# Fitting a nanobody to a bacterial PRC-barrel protein

The starting design is a 124-residue nanobody that rests against the strands and neighboring loops of a bacterial PRC-barrel domain-containing protein. All structures and outcomes here are computer predictions, with nothing measured in the lab.

Target sequence: MSAVAFDLRSVKGFLVADARGRVVGRVESPMYGTAPDMPDALAVRSGFMRGRRLVPAEAIGVIDQSTRVIGLSVVRESIRKFL

Starting nanobody: QVQLVESGGGLVQAGGSLRLSCAASGRIFNILLMGWFRQAPGKEREFVAAIVWSDGSTYYADSVKGRFTISRDNAKNTVYLQMNSLKPEDTAVYYCAAVKLTYRGGRPEFDSYWGQGTQVTVSS

Co-folded model of the target and the binder:
């Protein structure tokens, strides 16, 4: 279990790859649950006119600021889509 | 374990074009993506474009969409950045990067590799 909390407010535009190395999309925005200053998910969009995916914080395995990529610990089929 | 060599930078007038190249060598298996970043003096390095190695999908920063095109030549392990309609704001050192996804102790990690950079200067 990682003890390091990810800063989800600063990752707009990062590419998101799933556990199999497949690109899910780009971060559109942080998403907030009940805590107004603590985002708990990312909205990830795969392309124009495509739906978005909700990537919960617990699905994030790694963030690399230098290359602006996010690696998920789950496969993309387990990430739910929404408008 | 991956070496990246950029080329193609230079001085060009506004409205002009340049084509950057980035040749990859070494342990180039399992590359997730390759891409271009740029850094102007006094600014943070910013994303420009990326191409996903497995399927050729491309991604661009909003500031370059419609003007820049990233492409690849699989036989040469080379990516290109065609830069058209250049503006003085595009002046920067352009860096090629490659990203590999690896696992360590059951956790995904990225290994990233960077070239030395190539200067692009756009005069007004």
């Amino acid at each position: 279990m990682s003890a390091v909390a990810f800063d989800l407010r600063s990752v707009k535009g990062f590419l998101v790859a799933d556990a199999r190395g497949r690109v899910v999309g780009r971060v559109e925005s942080p998403m907030y649950g009940t805590a107004p200053d603590m985002p708990d998910a990312l909205a990830v969009r795969s392309g124009f006119m495509r739906g978005r995916r909700l990537v919960p914080a617990e699905a994030i395995g790694v963030i690399d600021q230098s290359t602006r990529v996010i690696g998920l610990s789950v496969v993309r089929e387990s990430i739910r889509k929404f408008l | 374990q991956v070496q990246l060599v950029e080329s193609g930078g230079g001085l060009v007038q506004a409205g002009g074009s340049l084509r950057l190249s980035c040749a990859a060598s070494g342990r180039i298996f399992n590359i997730l993506l390759m891409g271009w970043f740029r850094q102007a003096p006094g600014k943070e390095r910013e994303f420009v474009a990326a191409i996903v190695w497995s399927d050729g999908s491309t991604y661009y920063a909003d500031s370059v969409k419609g003007r820049f095109t990233i492409s690849r030549d699989n036989a040469k392990n080379t990516v290109y950045l065609q830069m058209n309609s250049l503006k003085p704001e595009d002046t920067a050192v352009y860096y090629c990067a490659a990203v590999k996804l690896t696992y360590r102790g059951g956790r995904p990690e990225f290994d990233s590799y960077w070239g030395q950079g190539t200067q692009v200067t756009v005069s007004s």

Residues are numbered sequentially along each chain, without an antibody numbering scheme. The nanobody's third binding loop, CDR3, supplies much of the interface: its Phe110 lies across target Val62, Asp64, Val69, Ile70 and Gly71. In CDR2, Tyr59 covers target Leu15, Val23 and Arg26, while Leu32 in CDR1 meets target Ala17 and Gly21. Framework residues Phe37 and Trp114 sit around target Thr67. All edits are to the nanobody.

## 1. Ser57Gly + Leu101Phe + Phe110Ile

Together, Ser57Gly + Leu101Phe + Phe110Ile are expected to help, giving a new best design so far. In CDR3, Leu101 only grazes the target, whereas phenylalanine settles against target Asp18, Ala19, Gly21 and Gly71. The smaller Ile110 keeps target Val62, Asp64 and Val69, and CDR2 position 57 has no stable contact either way. The new ring plausibly contributes, but the edits' effects cannot be separated.

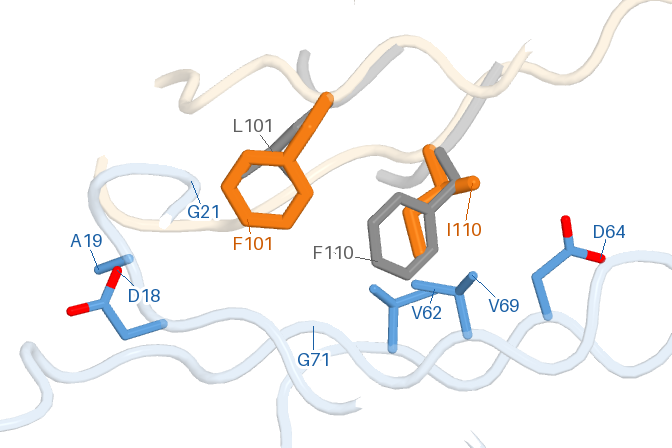
Phe110Ile and Leu101Phe, with old side chains gray, new ones orange, and target Asp18, Ala19, Gly21, Val62, Asp64, Val69 and Gly71 blue. Dashes in these pictures mark polar contacts in a single prediction; the text goes by what most predictions agree on, which may be fewer bonds.

## 2. Thr102Tyr

Thr102Tyr is expected to help and is carried forward. Neither side chain holds a contact with the target, so the effect may come through the shape of CDR3. Nearby, nanobody Val99 gains target Val69, Phe101 trades target Ala19 for Ala17, and Tyr103 loses a hydrogen bond to the backbone of target Ser73.

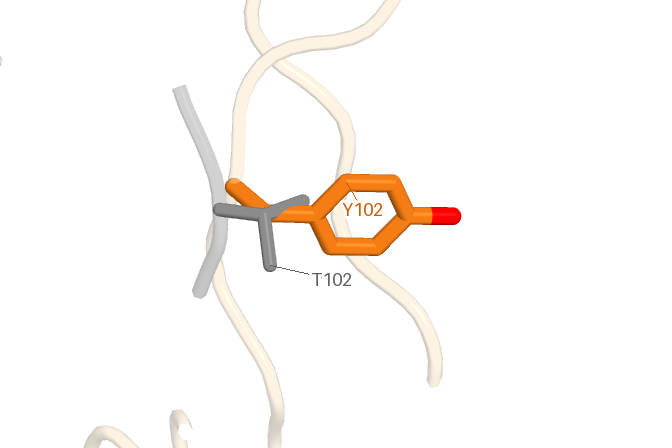
Thr102Tyr, with no target residue near enough to draw.

## 3. Leu32Met + Ala97Ile + Ile110Leu

The variant Leu32Met + Ala97Ile + Ile110Leu is expected to hurt badly and is dropped. The edited positions keep their partners, so their contacts explain little. Elsewhere, nanobody Phe101 regains target Ala19, but Val99 loses target Val69 and Tyr103 loses a hydrogen bond to the backbone of target Leu72, suggesting that CDR3 shifts.

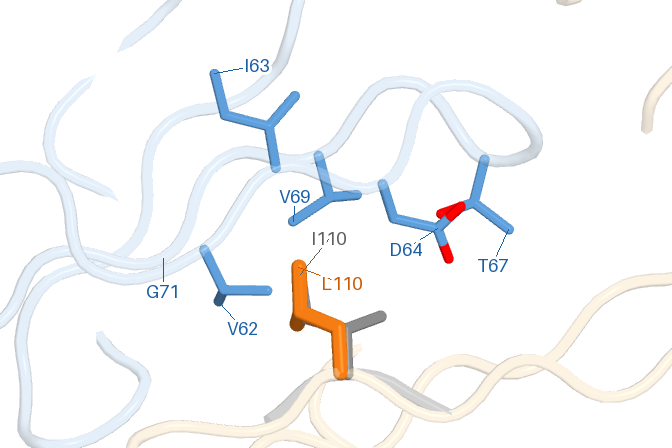
Ile110Leu beside target Val62, Asp64, Val69 and their neighbors.

## 4. Tyr59Gln

Tyr59Gln is expected to hurt severely, so tyrosine stays. Its ring lies over target Leu15, Val23 and Arg26, and with glutamine the nanobody cannot be placed reliably. A flexible polar side chain is probably a poor substitute for a broad ring on this largely nonpolar patch.

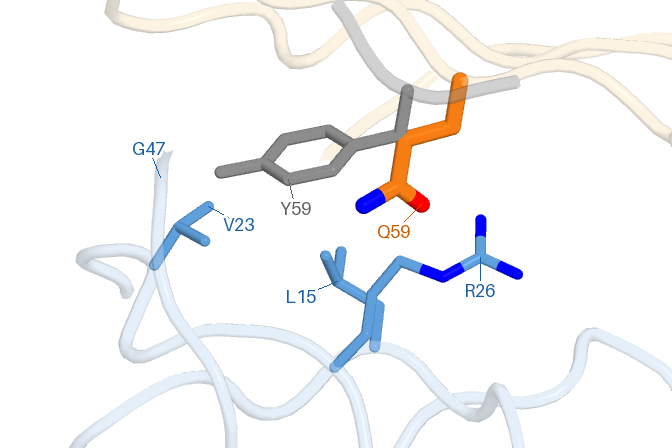
Tyr59Gln with target Leu15, Val23, Arg26 and Gly47.

## 5. Ser112Asn

Late in CDR3, Ser112Asn is expected to hurt a great deal and is discarded. Serine only brushes target Asp64, Ser66 and Thr67, while asparagine hydrogen-bonds to Asp64 and Ser66 and leans on Thr67. However, nanobody Val99 loses target Val69, and Phe101 loses target Ala17. The new polar contacts may come at the price of more valuable nonpolar ones.

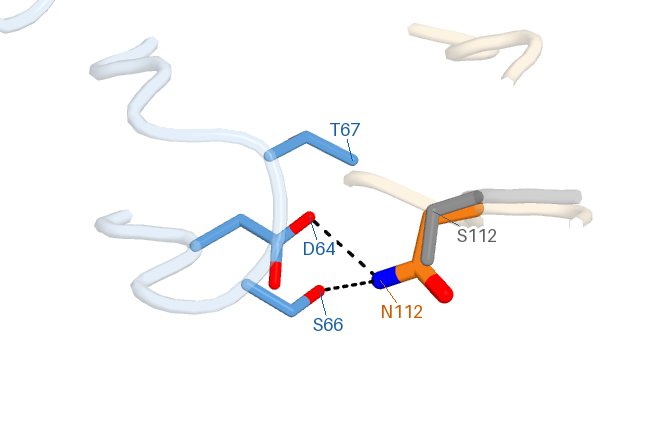
Ser112Asn next to target Asp64, Ser66 and Thr67.

## 6. Arg107Thr

Arg107Thr is expected to make little difference and is not kept. This CDR3 arginine hydrogen-bonds to the backbone of target Gly61 in the starting design, but has no lasting contact in the best design so far. Threonine has none either.

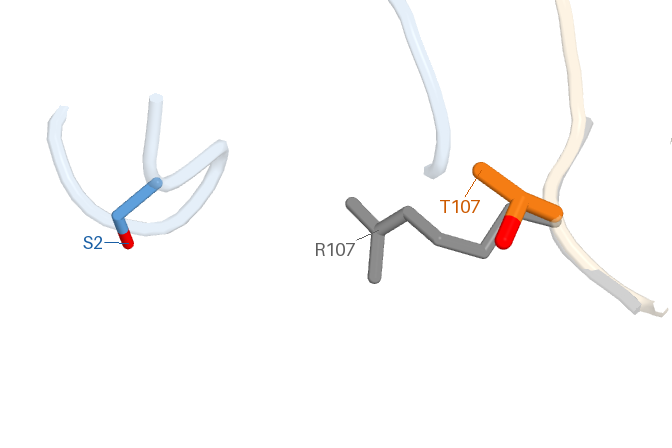
Arg107Thr with target Ser2.

## 7. Ala97Leu + Phe101Val + Tyr103Val

Combining Ala97Leu + Phe101Val + Tyr103Val is expected to hurt, and the variant is set aside. Val101 no longer reaches target Gly71, and Val103 cannot make tyrosine's hydrogen bond to target Leu72. Gains such as nanobody Leu97 against target Thr67 do not compensate. Shrinking the CDR3 rings may be the cost, though no edit is tested alone.

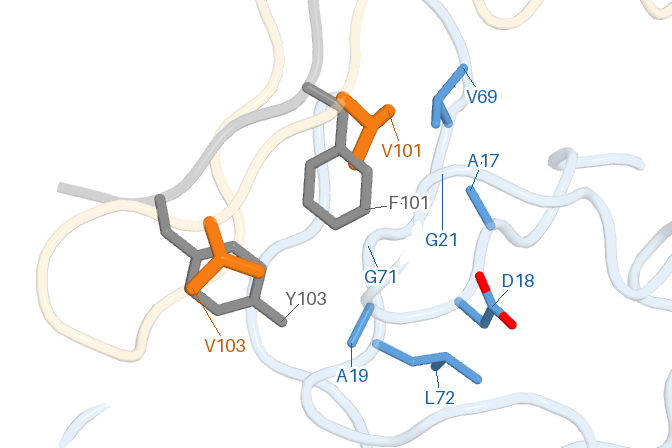
Phe101Val and Tyr103Val among target residues including Ala17, Ala19, Gly21, Gly71 and Leu72.

## 8. Tyr59Gly

Tyr59Gly is expected to hurt greatly and is rejected. Glycine leaves no side chain to cover target Leu15, Val23 and Arg26, and no dependable arrangement of the complex emerges. Along with the glutamine result, this suggests that the tyrosine anchors CDR2.

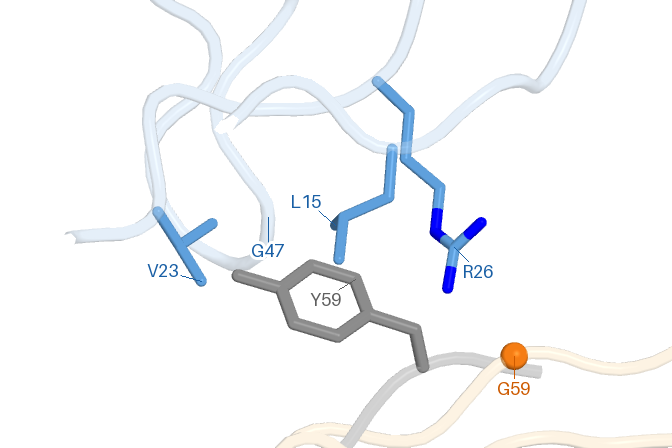
Tyr59Gly with target Leu15, Val23, Arg26 and Gly47.

## 9. Glu109Val

Glu109Val is expected to help and joins the best design so far. The CDR3 glutamate only skims target Val62, and valine has no persistent contact, so direct packing does not explain the gain. Removing a charge or restricting the loop with a branched side chain are both possible reasons.

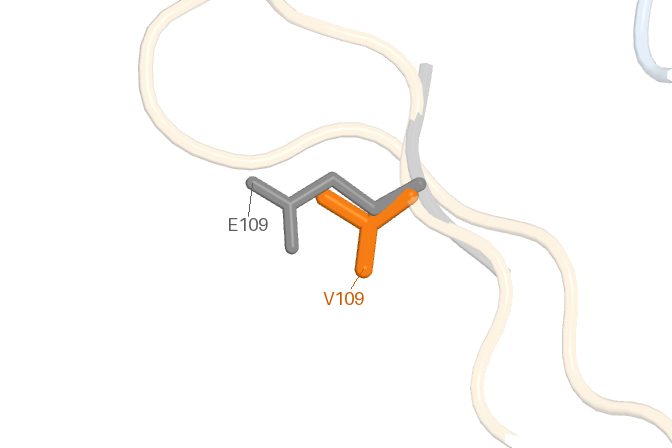
Glu109Val, with no target residue within drawing distance.

## 10. Phe101Met

Little change is expected from Phe101Met, so phenylalanine remains. Methionine keeps target Gly71 but gives up Ala17. A long nonpolar side chain can apparently stand in for the ring here.

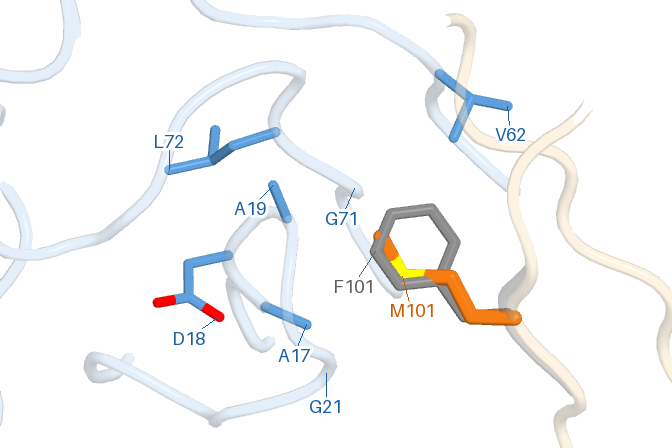
Phe101Met near target Ala17, Gly71 and surrounding residues.

## 11. Ala50Gln + Val52Ser + Tyr59Arg

In CDR2, Ala50Gln + Val52Ser + Tyr59Arg is expected to hurt sharply and goes no further. Beforehand, Ala50 lies at the edge of target Leu15, Val52 rests on target Val23, and Tyr59 spans both. Afterward, the nanobody has no trustworthy placement. Polar groups probably suit this patch poorly, and arginine could repel target Arg26, although losing the tyrosine might be enough by itself.

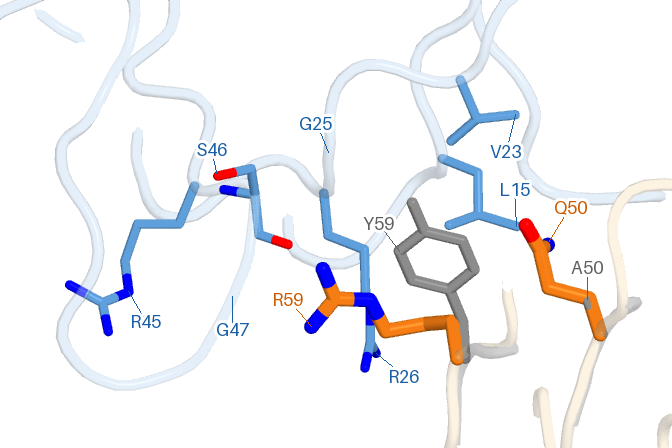
Tyr59Arg and Ala50Gln laid onto the earlier design's pose, near target residues including Leu15, Val23, Arg26 and Arg45.

## 12. Ser112Gly

Ser112Gly is expected to be roughly neutral and is not adopted. In the best design so far, serine now hydrogen-bonds to target Ser66. Glycine gives that up and just grazes target Thr67, while nanobody Leu32 gains target Val23. The hydrogen bond seems dispensable.

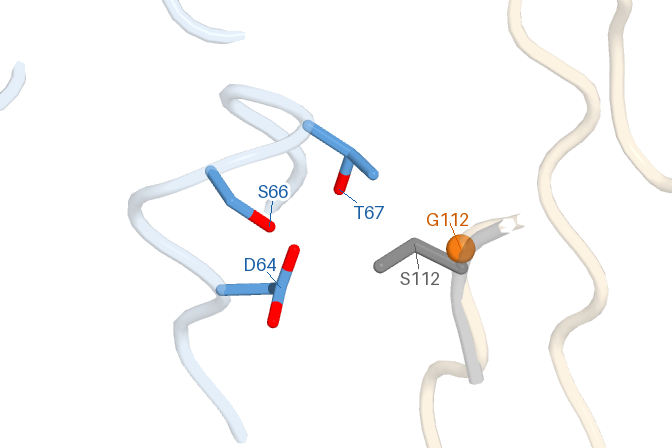
Ser112Gly beside target Asp64, Ser66 and Thr67.

## 13. Pro108Leu

With Pro108Leu, predicted binding stays about level, so CDR3 keeps its proline. Leucine retains target Gly61 and exchanges Val62 for Ser73. Nanobody Phe101 picks up target Val62, while Tyr103 loses its bond to target Leu72, and these changes may cancel out.

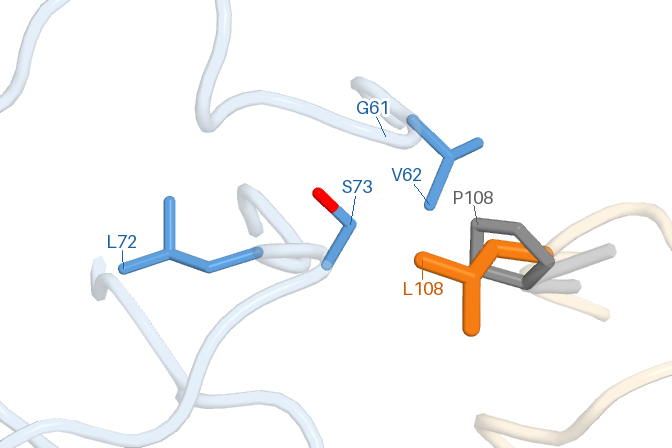
Pro108Leu with target Gly61, Val62, Leu72 and Ser73.

## 14. Leu33Phe

Leu33Phe is expected neither to help nor to hurt, and is left out. The larger CDR1 side chain presses on target Leu15 and Val69, which leucine hardly reaches, and nanobody Tyr103 gains contact with target Leu72 and Ser73. Losses elsewhere, including nanobody Val99 against target Val69, may offset this.

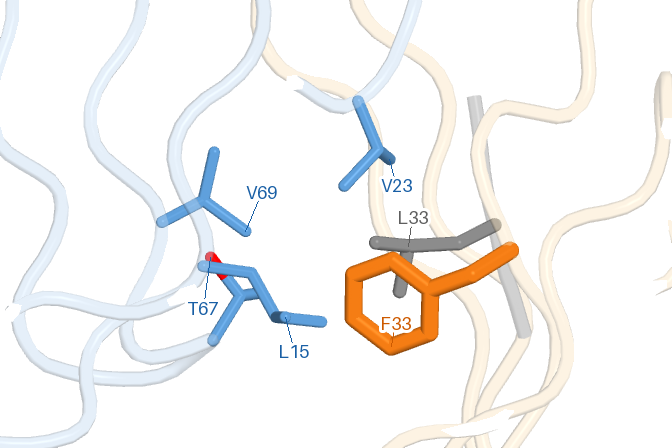
Leu33Phe facing target Leu15, Val23, Thr67 and Val69.

## 15. Leu32Ser + Ser54Leu + Pro108Tyr

As a set, Leu32Ser + Ser54Leu + Pro108Tyr is expected to hurt heavily and is abandoned. The complex can no longer be modelled with confidence. Serine may forfeit leucine's packing against target Ala17 and Gly21, or tyrosine may crowd target Gly61 and Val62. The edit at CDR2 position 54, near target Gly21, could also contribute.

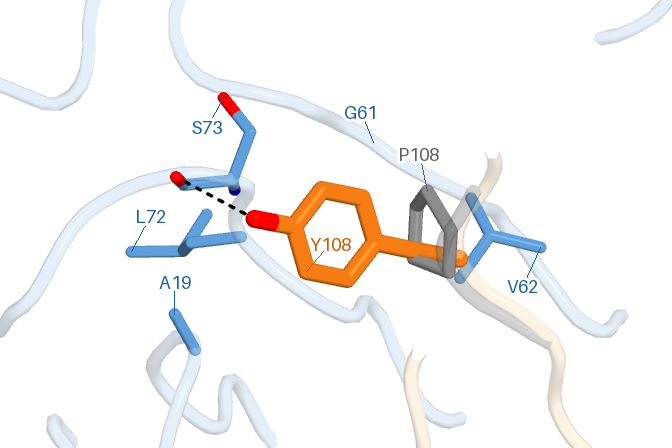
Pro108Tyr with target Ala19, Gly61, Val62, Leu72 and Ser73.

## 16. Ser112Asp

Ser112Asp is expected to hurt, so serine stays. Aspartate preserves the hydrogen bond to target Ser66 and adds packing against Thr67, but brings a negative charge close to target Asp64. Repulsion is probably only part of the story, since neutral asparagine also fares poorly. With glycine tolerated, size seems to matter.

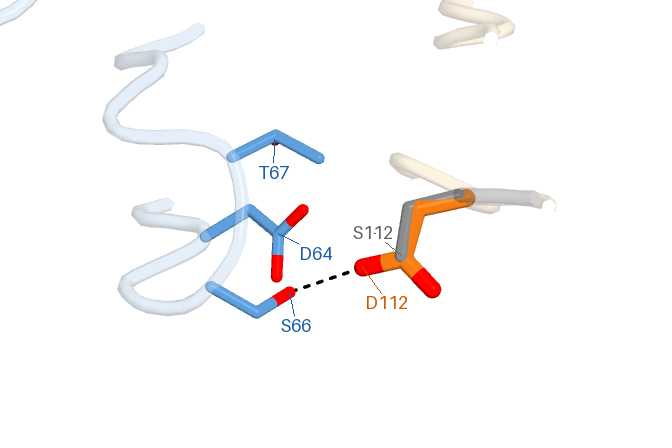
Ser112Asp next to target Asp64, Ser66 and Thr67.

## 17. Tyr103Phe

Tyr103Phe is expected to help and is carried forward. Removing the hydroxyl ends the hydrogen bond to the backbone of target Leu72, but the ring keeps target Ala19 and adds Ser73. Nanobody Phe101 also gains target Val62, while Ser112 loses its bond to target Ser66. With no hydroxyl to satisfy, the ring may be freer to settle.

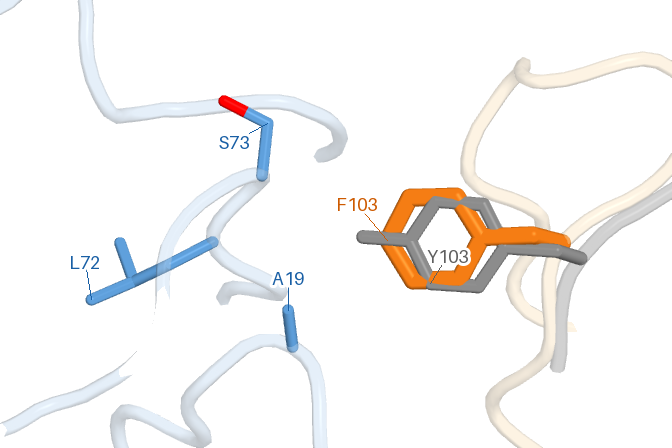
Tyr103Phe with target Ala19, Leu72 and Ser73.

## 18. Ser54Ile + Phe101Leu + Phe103Trp

The variant Ser54Ile + Phe101Leu + Phe103Trp is expected to hurt and is not kept. Trp103 retains the ring's contacts and hydrogen-bonds to the backbone of target Ala19, while Ile54 stays peripheral. Leu101 loses phenylalanine's close fit against target Ala17, Val62 and Gly71. That loss is a plausible cause, though it is not isolated.

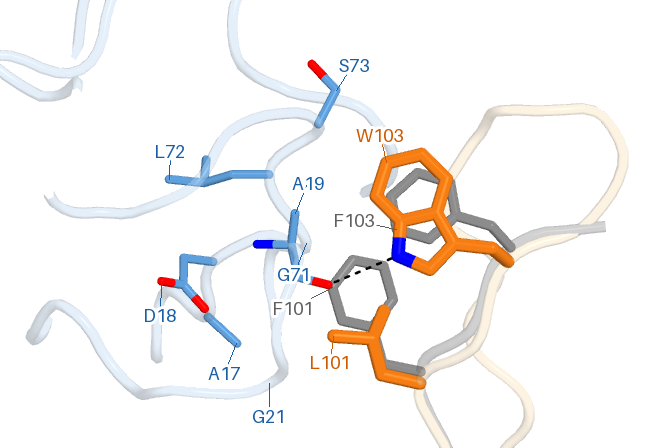
Phe101Leu and Phe103Trp among target residues including Ala17, Ala19, Gly71 and Ser73.

## What this target wants

The best design overall is variant 17, which carries Ser57Gly + Leu101Phe + Thr102Tyr + Tyr103Phe + Glu109Val + Phe110Ile. It is predicted to bind far better than the start, and its interface is modelled with confidence.

Final nanobody: QVQLVESGGGLVQAGGSLRLSCAASGRIFNILLMGWFRQAPGKEREFVAAIVWSDGGTYYADSVKGRFTISRDNAKNTVYLQMNSLKPEDTAVYYCAAVKFYFRGGRPVIDSYWGQGTQVTVSS

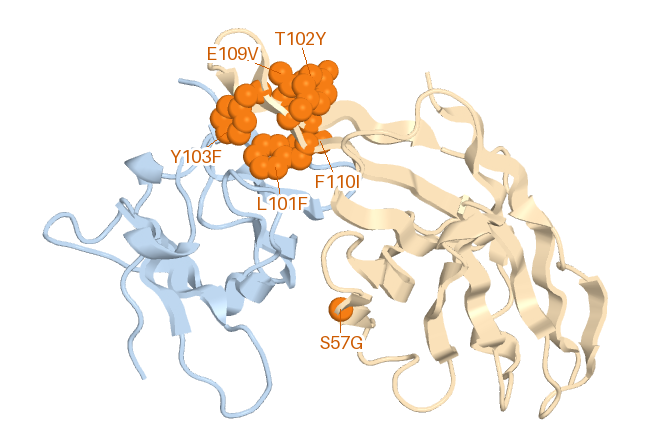
The final complex, with the target pale blue, the nanobody pale orange and side chains that differ from the start as orange spheres.

The predictions favor nonpolar coverage of the target's strands and adjoining loops. The clearest requirement is nanobody Tyr59 over target Leu15, Val23 and Arg26. In CDR3, they favor phenylalanine or methionine at 101 near target Gly71, and phenylalanine over tyrosine at 103 against target Ala19 and Ser73. Nanobody Tyr102 and Val109 are also preferred, apparently for indirect reasons.

Other contacts complete the interface, though none is tested alone. Nanobody Ile110 covers target Val62, Asp64 and Val69, while Leu32 and Val52 offer nonpolar side chains to target Ala17, Gly21 and Val23. Nanobody Phe37, Val99 and Trp114 surround target Thr67, and the backbone of nanobody Tyr60 hydrogen-bonds to target Arg26.

The predictions argue against replacing the ring at 59 with glycine or a flexible polar residue, and against asparagine or aspartate at 112, where small serine or glycine suits the space beside target Asp64. On this surface, an extra hydrogen bond is no guarantee of better predicted binding.